Researcher: The target is a CS domain-containing protein from Paralvinella palmiformis: MAEGSLSDGRFPPEIVVSDDDPSRGYFTIIMTIPKMRVKSSWKGVKRIIEVENGKQKIDINNESVSVHIQIQDDGKTMTYSYVKKLPEDVIPIKCDFKLKKEQVRLTLRKKENNSWGQHSSHFMKRS

The starting nanobody, numbered sequentially rather than by an antibody scheme, is: EVQLVESGGGLVQPGGSLRLSCAASGRIIDNAQMGWYRQAPGKGRELVAGIFLRDGSTGYADSVKGRFTISRDNAKNTLYLQMNSLRPEDTAVYYCAFTILSEDDQGVTEPDYWGQGTLVTVSS

The predicted pose of the binder on its target:
């Protein structure tokens, strides 16, 4: 048991990555966050989807991504963290993240349309 | 299939009030939103108030916040829009709309069903 594991667990997210067609220039990271539930909320008249049973902090800048998800389930707090330095720059304003039940999806617009297939193990490593 | 029938539009002086109704019938699922759109002459349709059917939470465009209130009578499947402190720029055809929600949709999603519209004219 890791330190701080009383009734709370720490779970690495399961990671799947996909390097889209080079002509489109996107790279996708999909994270599985067990027991994460989501809800719809209003931002003005726009629907947004956010974590229902916890907190989220997701940042994408030109050279890194960070995802911090803390969820509450059955009285237990579970914390998931994914922080990666990117192999090459992205264009943050063209990047996006989306949530759905038990999933966080990052869509990264690479600044250069180079393949990132050779970097798959980097994205799959624990940080 | 969902059918939507609006009523309650009319002519009103600035500062006045109107209450719009939208009777919904057919297959009403909970994972949906309803809303009021309006279309002023020469403009596109804009969503001014919305409500999620699952939890009843509401959202408003800045232009109507504090003046308009969306509500729903679940037993009658009727959506309401209480419009107070009406202004000439609120003049428009108001449409009731029903949108089936999916996990992947965010932002303003195109409604699946529309009512026929009801005209509101705010003029002295």
């Amino acid at each position: 048991m890791a330190e701080g594991s009383l009734s709370d667990g720490r779970f690495p997210p399961e990671i799947v990555v996909s390097d889209d067609d080079p002509s489109r220039g996107y790279f996708t990271i999909i994270m599985t966050i067990p027991k994460m539930r989501v809800k719809s909320s209003w931002k003005g008249v726009k629907r947004i989807i956010e974590v229902e049973n916890g907190k989220q902090k997701i940042d994408i800048n030109n050279e890194s991504v960070s995802v911090h998800i803390q969820i509450q389930d059955d009285g237990k707090t579970m914390t998931y963290s994914y922080v990666k330095k990117l192999p090459e720059d992205v264009i943050p304003i063209k990047c996006d993240f989306k949530l759905k039940k038990e999933q966080v999806r990052l869509t990264l617009r690479k600044k250069e349309n180079n393949s990132w297939g050779q970097h798959s193990s980097h994205f799959m490593k624990r940080s | 299939e969902v059918q939507l029938v609006e009523s309650g539009g009319g002519l009103v002086q600035p500062g006045g009030s109107l209450r719009l109704s939208c009777a919904a019938s057919g297959r009403i699922i909970d994972n949906a939103q309803m809303g009021w759109y309006r279309q002023a002459p020469g403009k596109g349709r804009e969503l001014v108030a919305g409500i999620f059917l699952r939890d009843g939470s509401t959202g408003y465009a800045d232009s109507v916040k504090g003046r308009f209130t969306i509500s729903r009578d679940n037993a009658k499947n009727t959506l309401y829009l209480q419009m107070n402190s009406l202004r000439p720029e609120d003049t428009a055809v108001y449409y009731c709309a029903f949108t089936i929600l999916s996990e992947d949709d965010q932002g303003v999603t195109e409604p699946d069903y529309w009512g026929q519209g009801t005209l509101v004219t705010v003029s002295s």

Modeller: Every structure and binding outcome here is predicted, not measured.

Researcher: The first candidate is G59D/S102G/G107L. The binder's Gly59 in CDR2 grazes target Trp42, Gly44 and Val45, while Ser102 and Gly107 in CDR3 make backbone hydrogen bonds to target Arg47. What happens?

Modeller: It ranks far lower than the start, which remains the reference. No reliable binding pose emerges. Aspartate may crowd position 59, or the CDR3 swaps may disturb the backbone bonds.

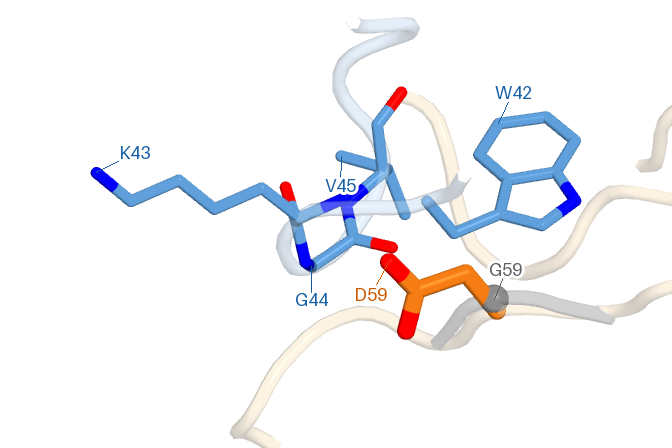
G59D is overlaid on the reference pose near target Trp42, Gly44 and Val45, with the old residue gray, the new orange and the target blue. Each close-up shows one of several predicted models, with close polar atoms joined by dashes; some don't hold up in repeat predictions, and the text doesn't count them.

Researcher: What about F52Y/S57L/T58D in CDR2? Phe52 rests against target Ser40, Ser41, Trp42 and Arg47. Binder Ser57 has a backbone hydrogen bond to that tryptophan, which Thr58 skims.

Modeller: This is predicted to bind much worse, with no dependable placement. An added hydroxyl or charge near target Trp42 could be costly to bury, but no swap is isolated.

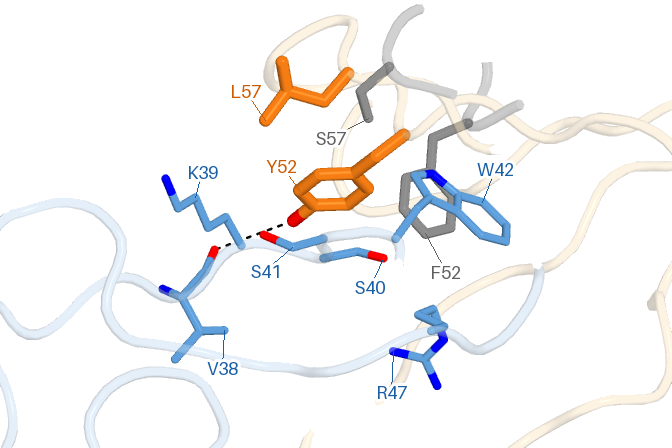
F52Y and S57L are shown with target Ser40, Ser41, Trp42 and Arg47.

Researcher: And D104L alone? Asp104 in CDR3 only brushes target Lys98 and Lys100.

Modeller: It ranks lower. Leucine packs against both lysines, but binder Phe52 loses its packing with target Ser40, Ser41 and Trp42. That loss seems to outweigh both the local gain and a new hydrogen bond from binder Ser57 to the tryptophan.

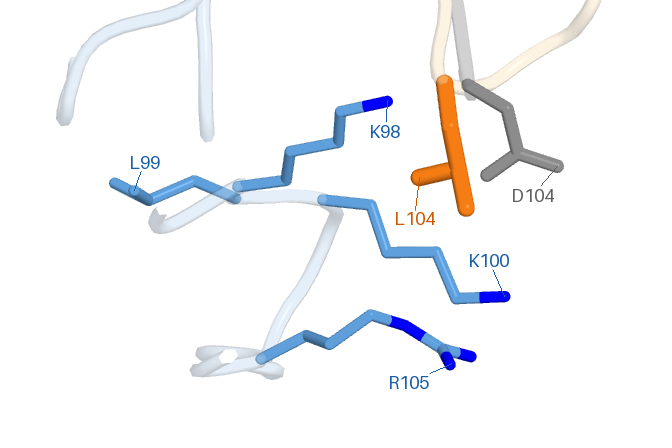
D104L appears beside target Lys98, Lys100 and Arg105.

Researcher: Next is T58V/L101M. Thr58 lightly touches target Trp42, and Leu101 in CDR3 leans on target Arg47.

Modeller: The pair is computed to be unfavorable. Valine stays peripheral and methionine hardly reaches the arginine. Binder Ser57 again gains its bond while Phe52 loses the same packing. Branched leucine may fit here better than flexible methionine, though valine could share the blame.

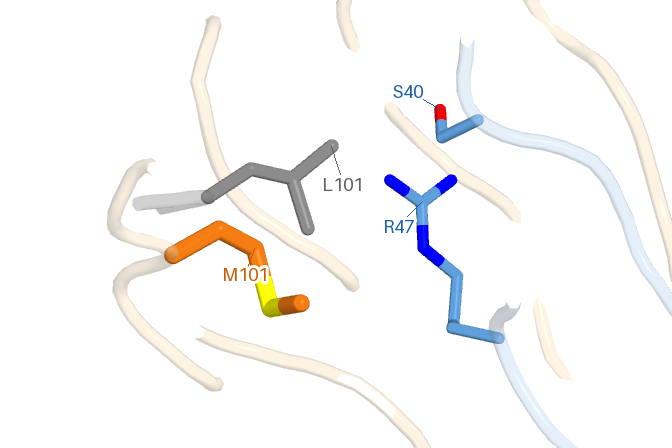
L101M is drawn with target Ser40 and Arg47.

Researcher: How does G50Y/F52R fare? Gly50 in CDR2 just reaches target Trp42, part of the patch that binder Phe52 covers.

Modeller: It ranks far lower and finds no convincing pose. Tyrosine may not fit where glycine sat, and the new arginine would bring positive charge close to target Arg47.

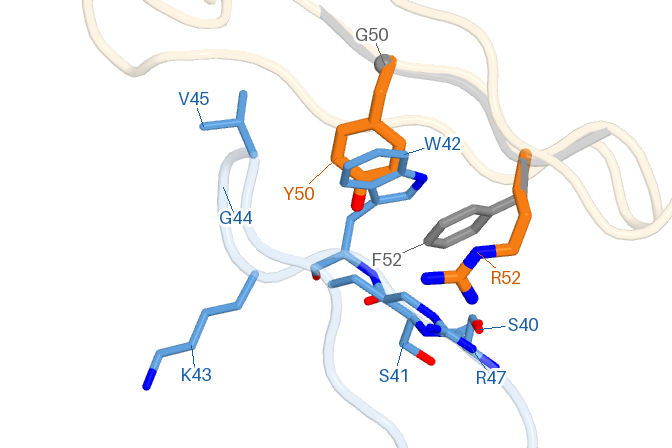
G50Y and F52R are overlaid on the reference pose near target Trp42 and Arg47.

Researcher: Take G50L/G59S, then. Both glycines graze target Trp42, and the second also borders target Gly44 and Val45.

Modeller: That is predicted to weaken binding greatly, and the complex becomes uncertain. Since only glycines change, at least one probably matters for the room it leaves or the backbone shape it permits.

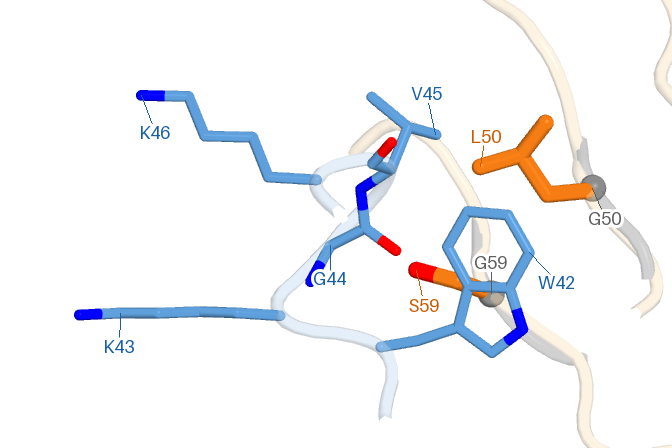
G50L and G59S are placed on the reference pose beside target Trp42, Gly44 and Val45.

Researcher: What of D55N/G59R? Asp55 in CDR2 skims target Ser40, and binder Gly59 faces target Trp42, Gly44 and Val45.

Modeller: It ranks far lower, without a trustworthy pose. Every candidate replacing Gly59 has now behaved this way, suggesting a tight space, although each carries other swaps.

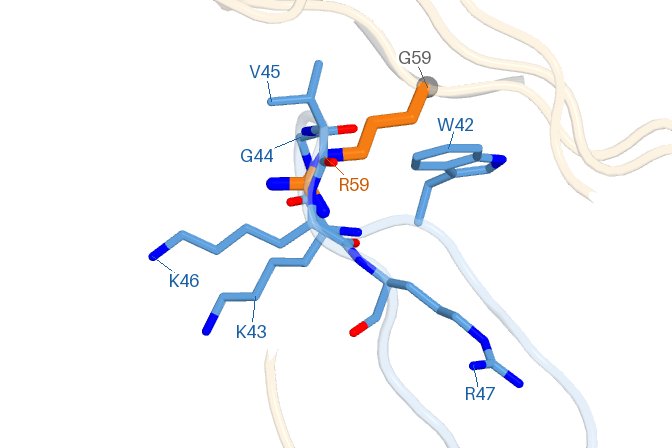
G59R is superimposed on the reference pose near target Trp42, Gly44 and Val45.

Researcher: Consider Q106D/G107Y in CDR3. Gln106 lies against target Ile49 and hydrogen-bonds to its backbone. Binder Gly107 pairs backbone to backbone with target Arg47.

Modeller: The ranking is about unchanged, so the reference stays. Asp106 now contacts target Lys98, Tyr107 only brushes target Lys46 and Arg47, and binder Val108 loses its packing on target Lys46. This stretch appears able to rearrange, though the contacts don't explain why it costs so little.

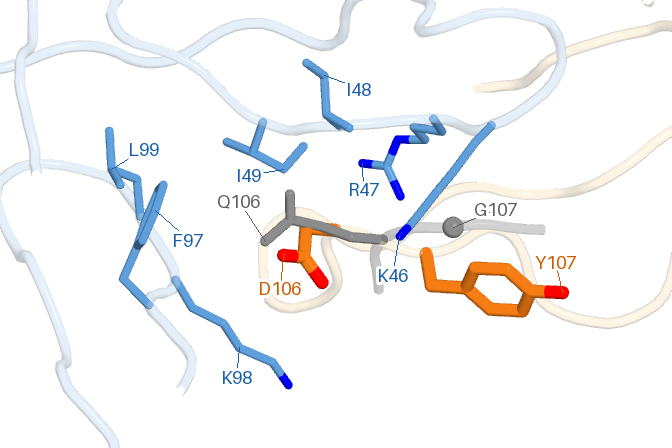
Q106D and G107Y are shown with target Lys46, Arg47, Ile49 and Lys98.

Researcher: And D55L, replacing the aspartate that skims target Ser40?

Modeller: It is predicted to bind better and becomes the reference. Leu55 packs against target Lys39, whose long hydrocarbon stem plausibly suits a nonpolar neighbor. Binder Arg54 gains a hydrogen bond to the target's Val38 backbone and a salt bridge with target Glu52, perhaps freed by removal of the adjacent acid. The binder's framework Leu47 also picks up target Trp42, while its Val108 loses target Lys46.

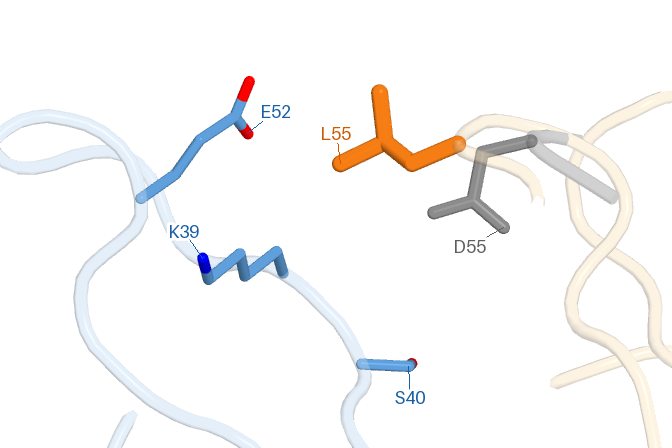
D55L appears with target Lys39, Ser40 and Glu52.

Researcher: What if that leucine, resting on target Lys39, changes through L55N?

Modeller: The candidate ranks lower, so Leu55 stays. Asparagine hydrogen-bonds to the target's Ser40 backbone, but both new Arg54 interactions disappear. Removing the charge therefore seems insufficient, and leucine's nonpolar packing probably helps position the loop.

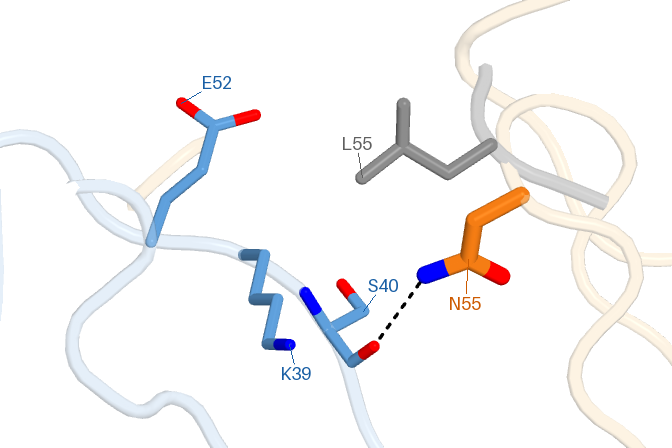
L55N is drawn beside target Lys39, Ser40 and Glu52.

Researcher: Next comes D105E/T109L in CDR3. Asp105 has a backbone hydrogen bond to target Arg47, and Thr109 has no consistent partner on the target.

Modeller: This is computed to be favorable, and both swaps join the reference. Glu105 keeps the bond, and Leu109 settles against the same arginine. Binder Glu103 gains a salt bridge to target Lys100, and binder Val108 packs on target Val45 and Lys46, although framework Leu47 loses target Trp42. Extra nonpolar cover for the arginine's stem may help, but neither swap can be credited alone.

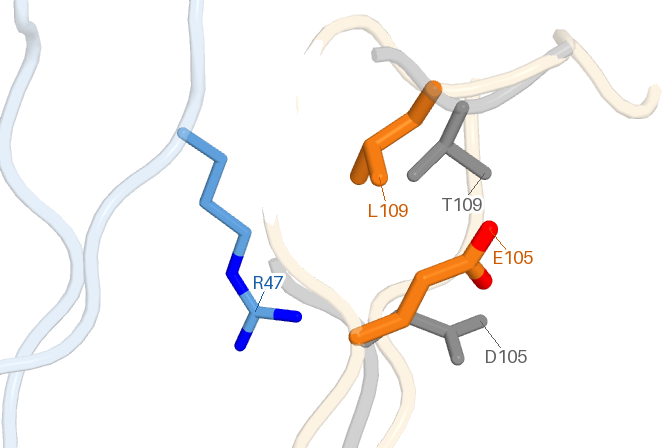
D105E and T109L are shown with target Arg47.

Researcher: How about Q106E? Gln106 now lies against target Ile48 and Ile49, still bonding to the latter's backbone.

Modeller: It ranks about level and is not carried forward. Glutamate preserves those contacts and adds a salt bridge to target Lys98, while binder Leu47 regains target Trp42. The bridge may merely repay the cost of stripping water from the charges.

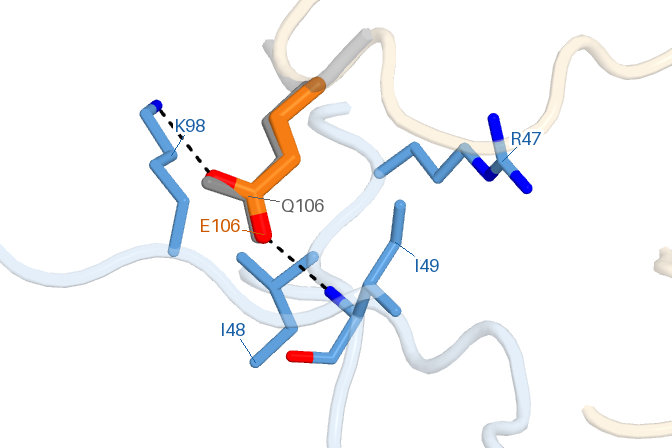
Q106E appears near target Ile48, Ile49 and Lys98.

Researcher: What does F52E/L101E/E103Y do? Binder Phe52 covers target Ser40 through Trp42 and shares target Arg47 with binder Leu101. Glu103 pairs with target Lys100.

Modeller: It is predicted to weaken binding sharply. The binder's Glu52 retains only target Ser40. Glu101 bonds to that serine and forms a salt bridge with target Arg47, while Tyr103 moves to target Val38, Lys39 and Ile49. Binder Gln33 gains contacts too, but Ser57 and Ser102 lose their backbone bonds. The new interactions apparently cannot replace the aromatic packing and original alignment.

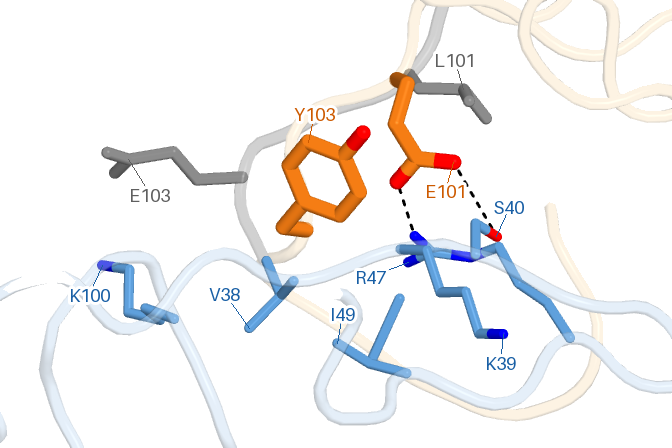
L101E and E103Y are drawn with target Val38, Lys39, Ser40, Arg47, Ile49 and Lys100.

Researcher: And G50K/F52Y/S102T? Gly50 grazes target Trp42, Phe52 covers the patch around it, and Ser102 makes a backbone bond to target Arg47.

Modeller: That ranks far lower, with no credible pose. It fits the suspected need for space at binder position 50 and phenylalanine at 52, though threonine may contribute.

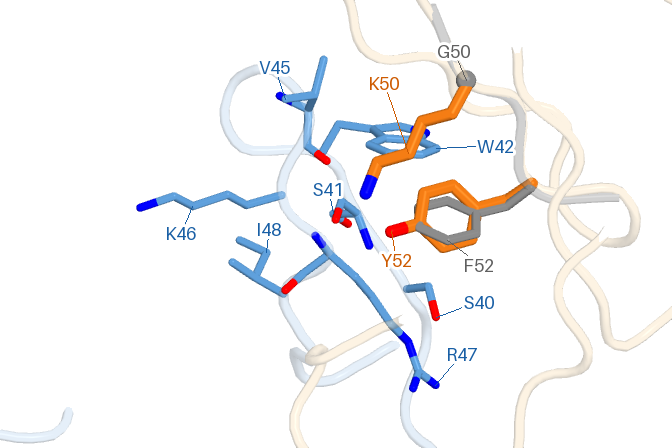
G50K and F52Y are overlaid on the reference pose near target Ser40, Trp42 and Arg47.

Researcher: What about S57I/G107T? These binder residues make backbone hydrogen bonds to target Trp42 and Arg47, respectively.

Modeller: The pair is computed to be strongly unfavorable. Ile57 keeps its bond and adds packing on target Ser41, but Thr107 has no steady contact. The binder also loses the backbone bonds of Tyr60 and Glu105, plus Glu103's salt bridge. Tyrosine was tolerated at 107 alongside Q106D, so bulk alone is an unlikely cause. Both new residues branch next to the backbone and may distort their loops.

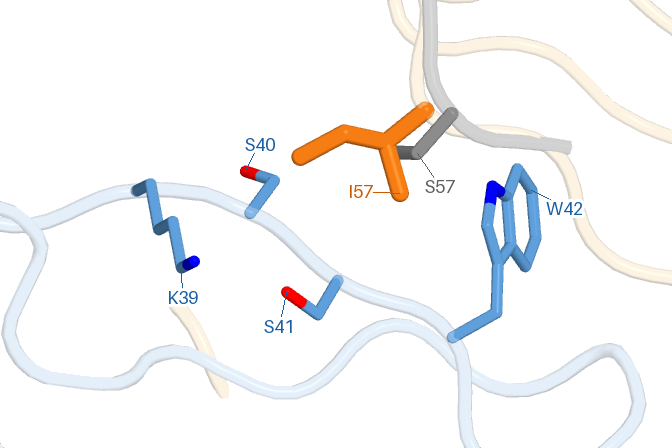
S57I is shown beside target Ser41 and Trp42.

Researcher: How does S102R/D104L/Q106E compare? Ser102 has its backbone bond to target Arg47, Asp104 now brushes target Ile49, and Gln106 holds target Ile48 and Ile49.

Modeller: It ranks higher and becomes the reference. Arg102 keeps the backbone bond, and Leu104 lies against target Lys98, Lys100 and Arg105, probably along their hydrocarbon stems. Glu106 retains glutamine's contacts and adds target Lys98, despite the like charge of target Asp96 nearby. Alone, D104L ranked lower in the starting design and Q106E was neutral, so the gain may depend on Arg102, the combination or the swaps already adopted.

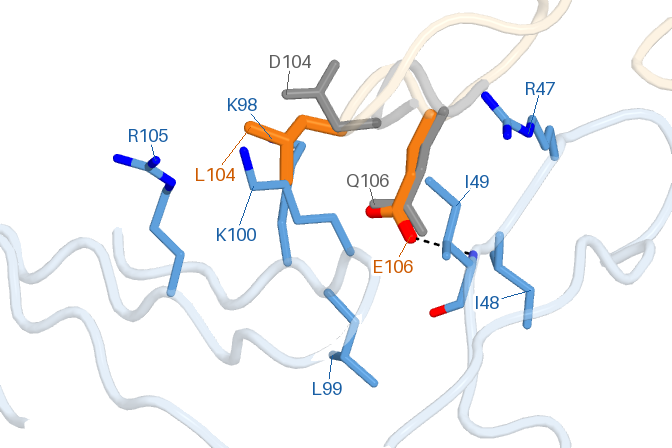
D104L and Q106E appear with target Ile48, Ile49, Lys98, Lys100 and Arg105.

Researcher: Which design is best overall?

Modeller: The one carrying D55L/S102R/D104L/D105E/Q106E/T109L, which ranks far higher than the start and has a confidently predicted interface: EVQLVESGGGLVQPGGSLRLSCAASGRIIDNAQMGWYRQAPGKGRELVAGIFLRLGSTGYADSVKGRFTISRDNAKNTLYLQMNSLRPEDTAVYYCAFTILRELEEGVLEPDYWGQGTLVTVSS

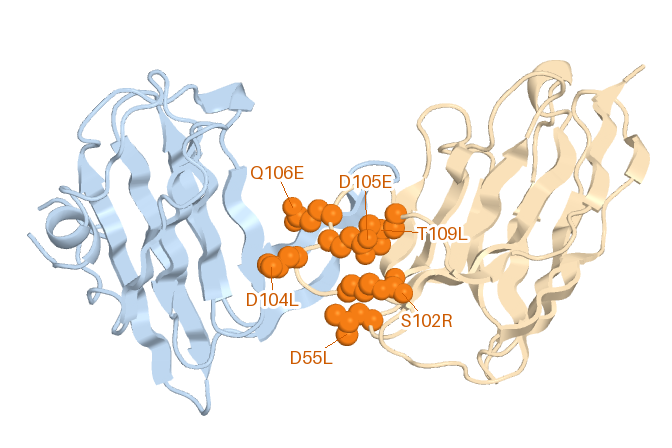
The whole final complex shows the target in pale blue and the binder in pale orange, with side chains changed from the start as orange spheres.

Researcher: So what does this target want from a binder?

Modeller: In CDR2, the predictions favor Phe52 against target Ser40 through Trp42 and Arg47, and nonpolar Leu55 on target Lys39, with binder Arg54 reaching target Glu52. They favor preserving the backbone bonds from binder Ser57 and Tyr60 to target Trp42 and Gly44, and from binder positions 102, 105 and 107 to target Arg47.

In CDR3, they favor nonpolar packing on the target's basic residues: Leu101 and Leu109 on target Arg47, Val108 on target Lys46 and, only in the final combination, Leu104 on target Lys98, Lys100 and Arg105. Binder Glu103 supplies a salt bridge, and either glutamine or glutamate serves at 106.

They disfavor candidates that replace binder Gly50, Gly59, Phe52 or Leu101, or that pair Ile57 with Thr107, although all that evidence comes from combined swaps. An added salt bridge alone is no guarantee of better predicted binding.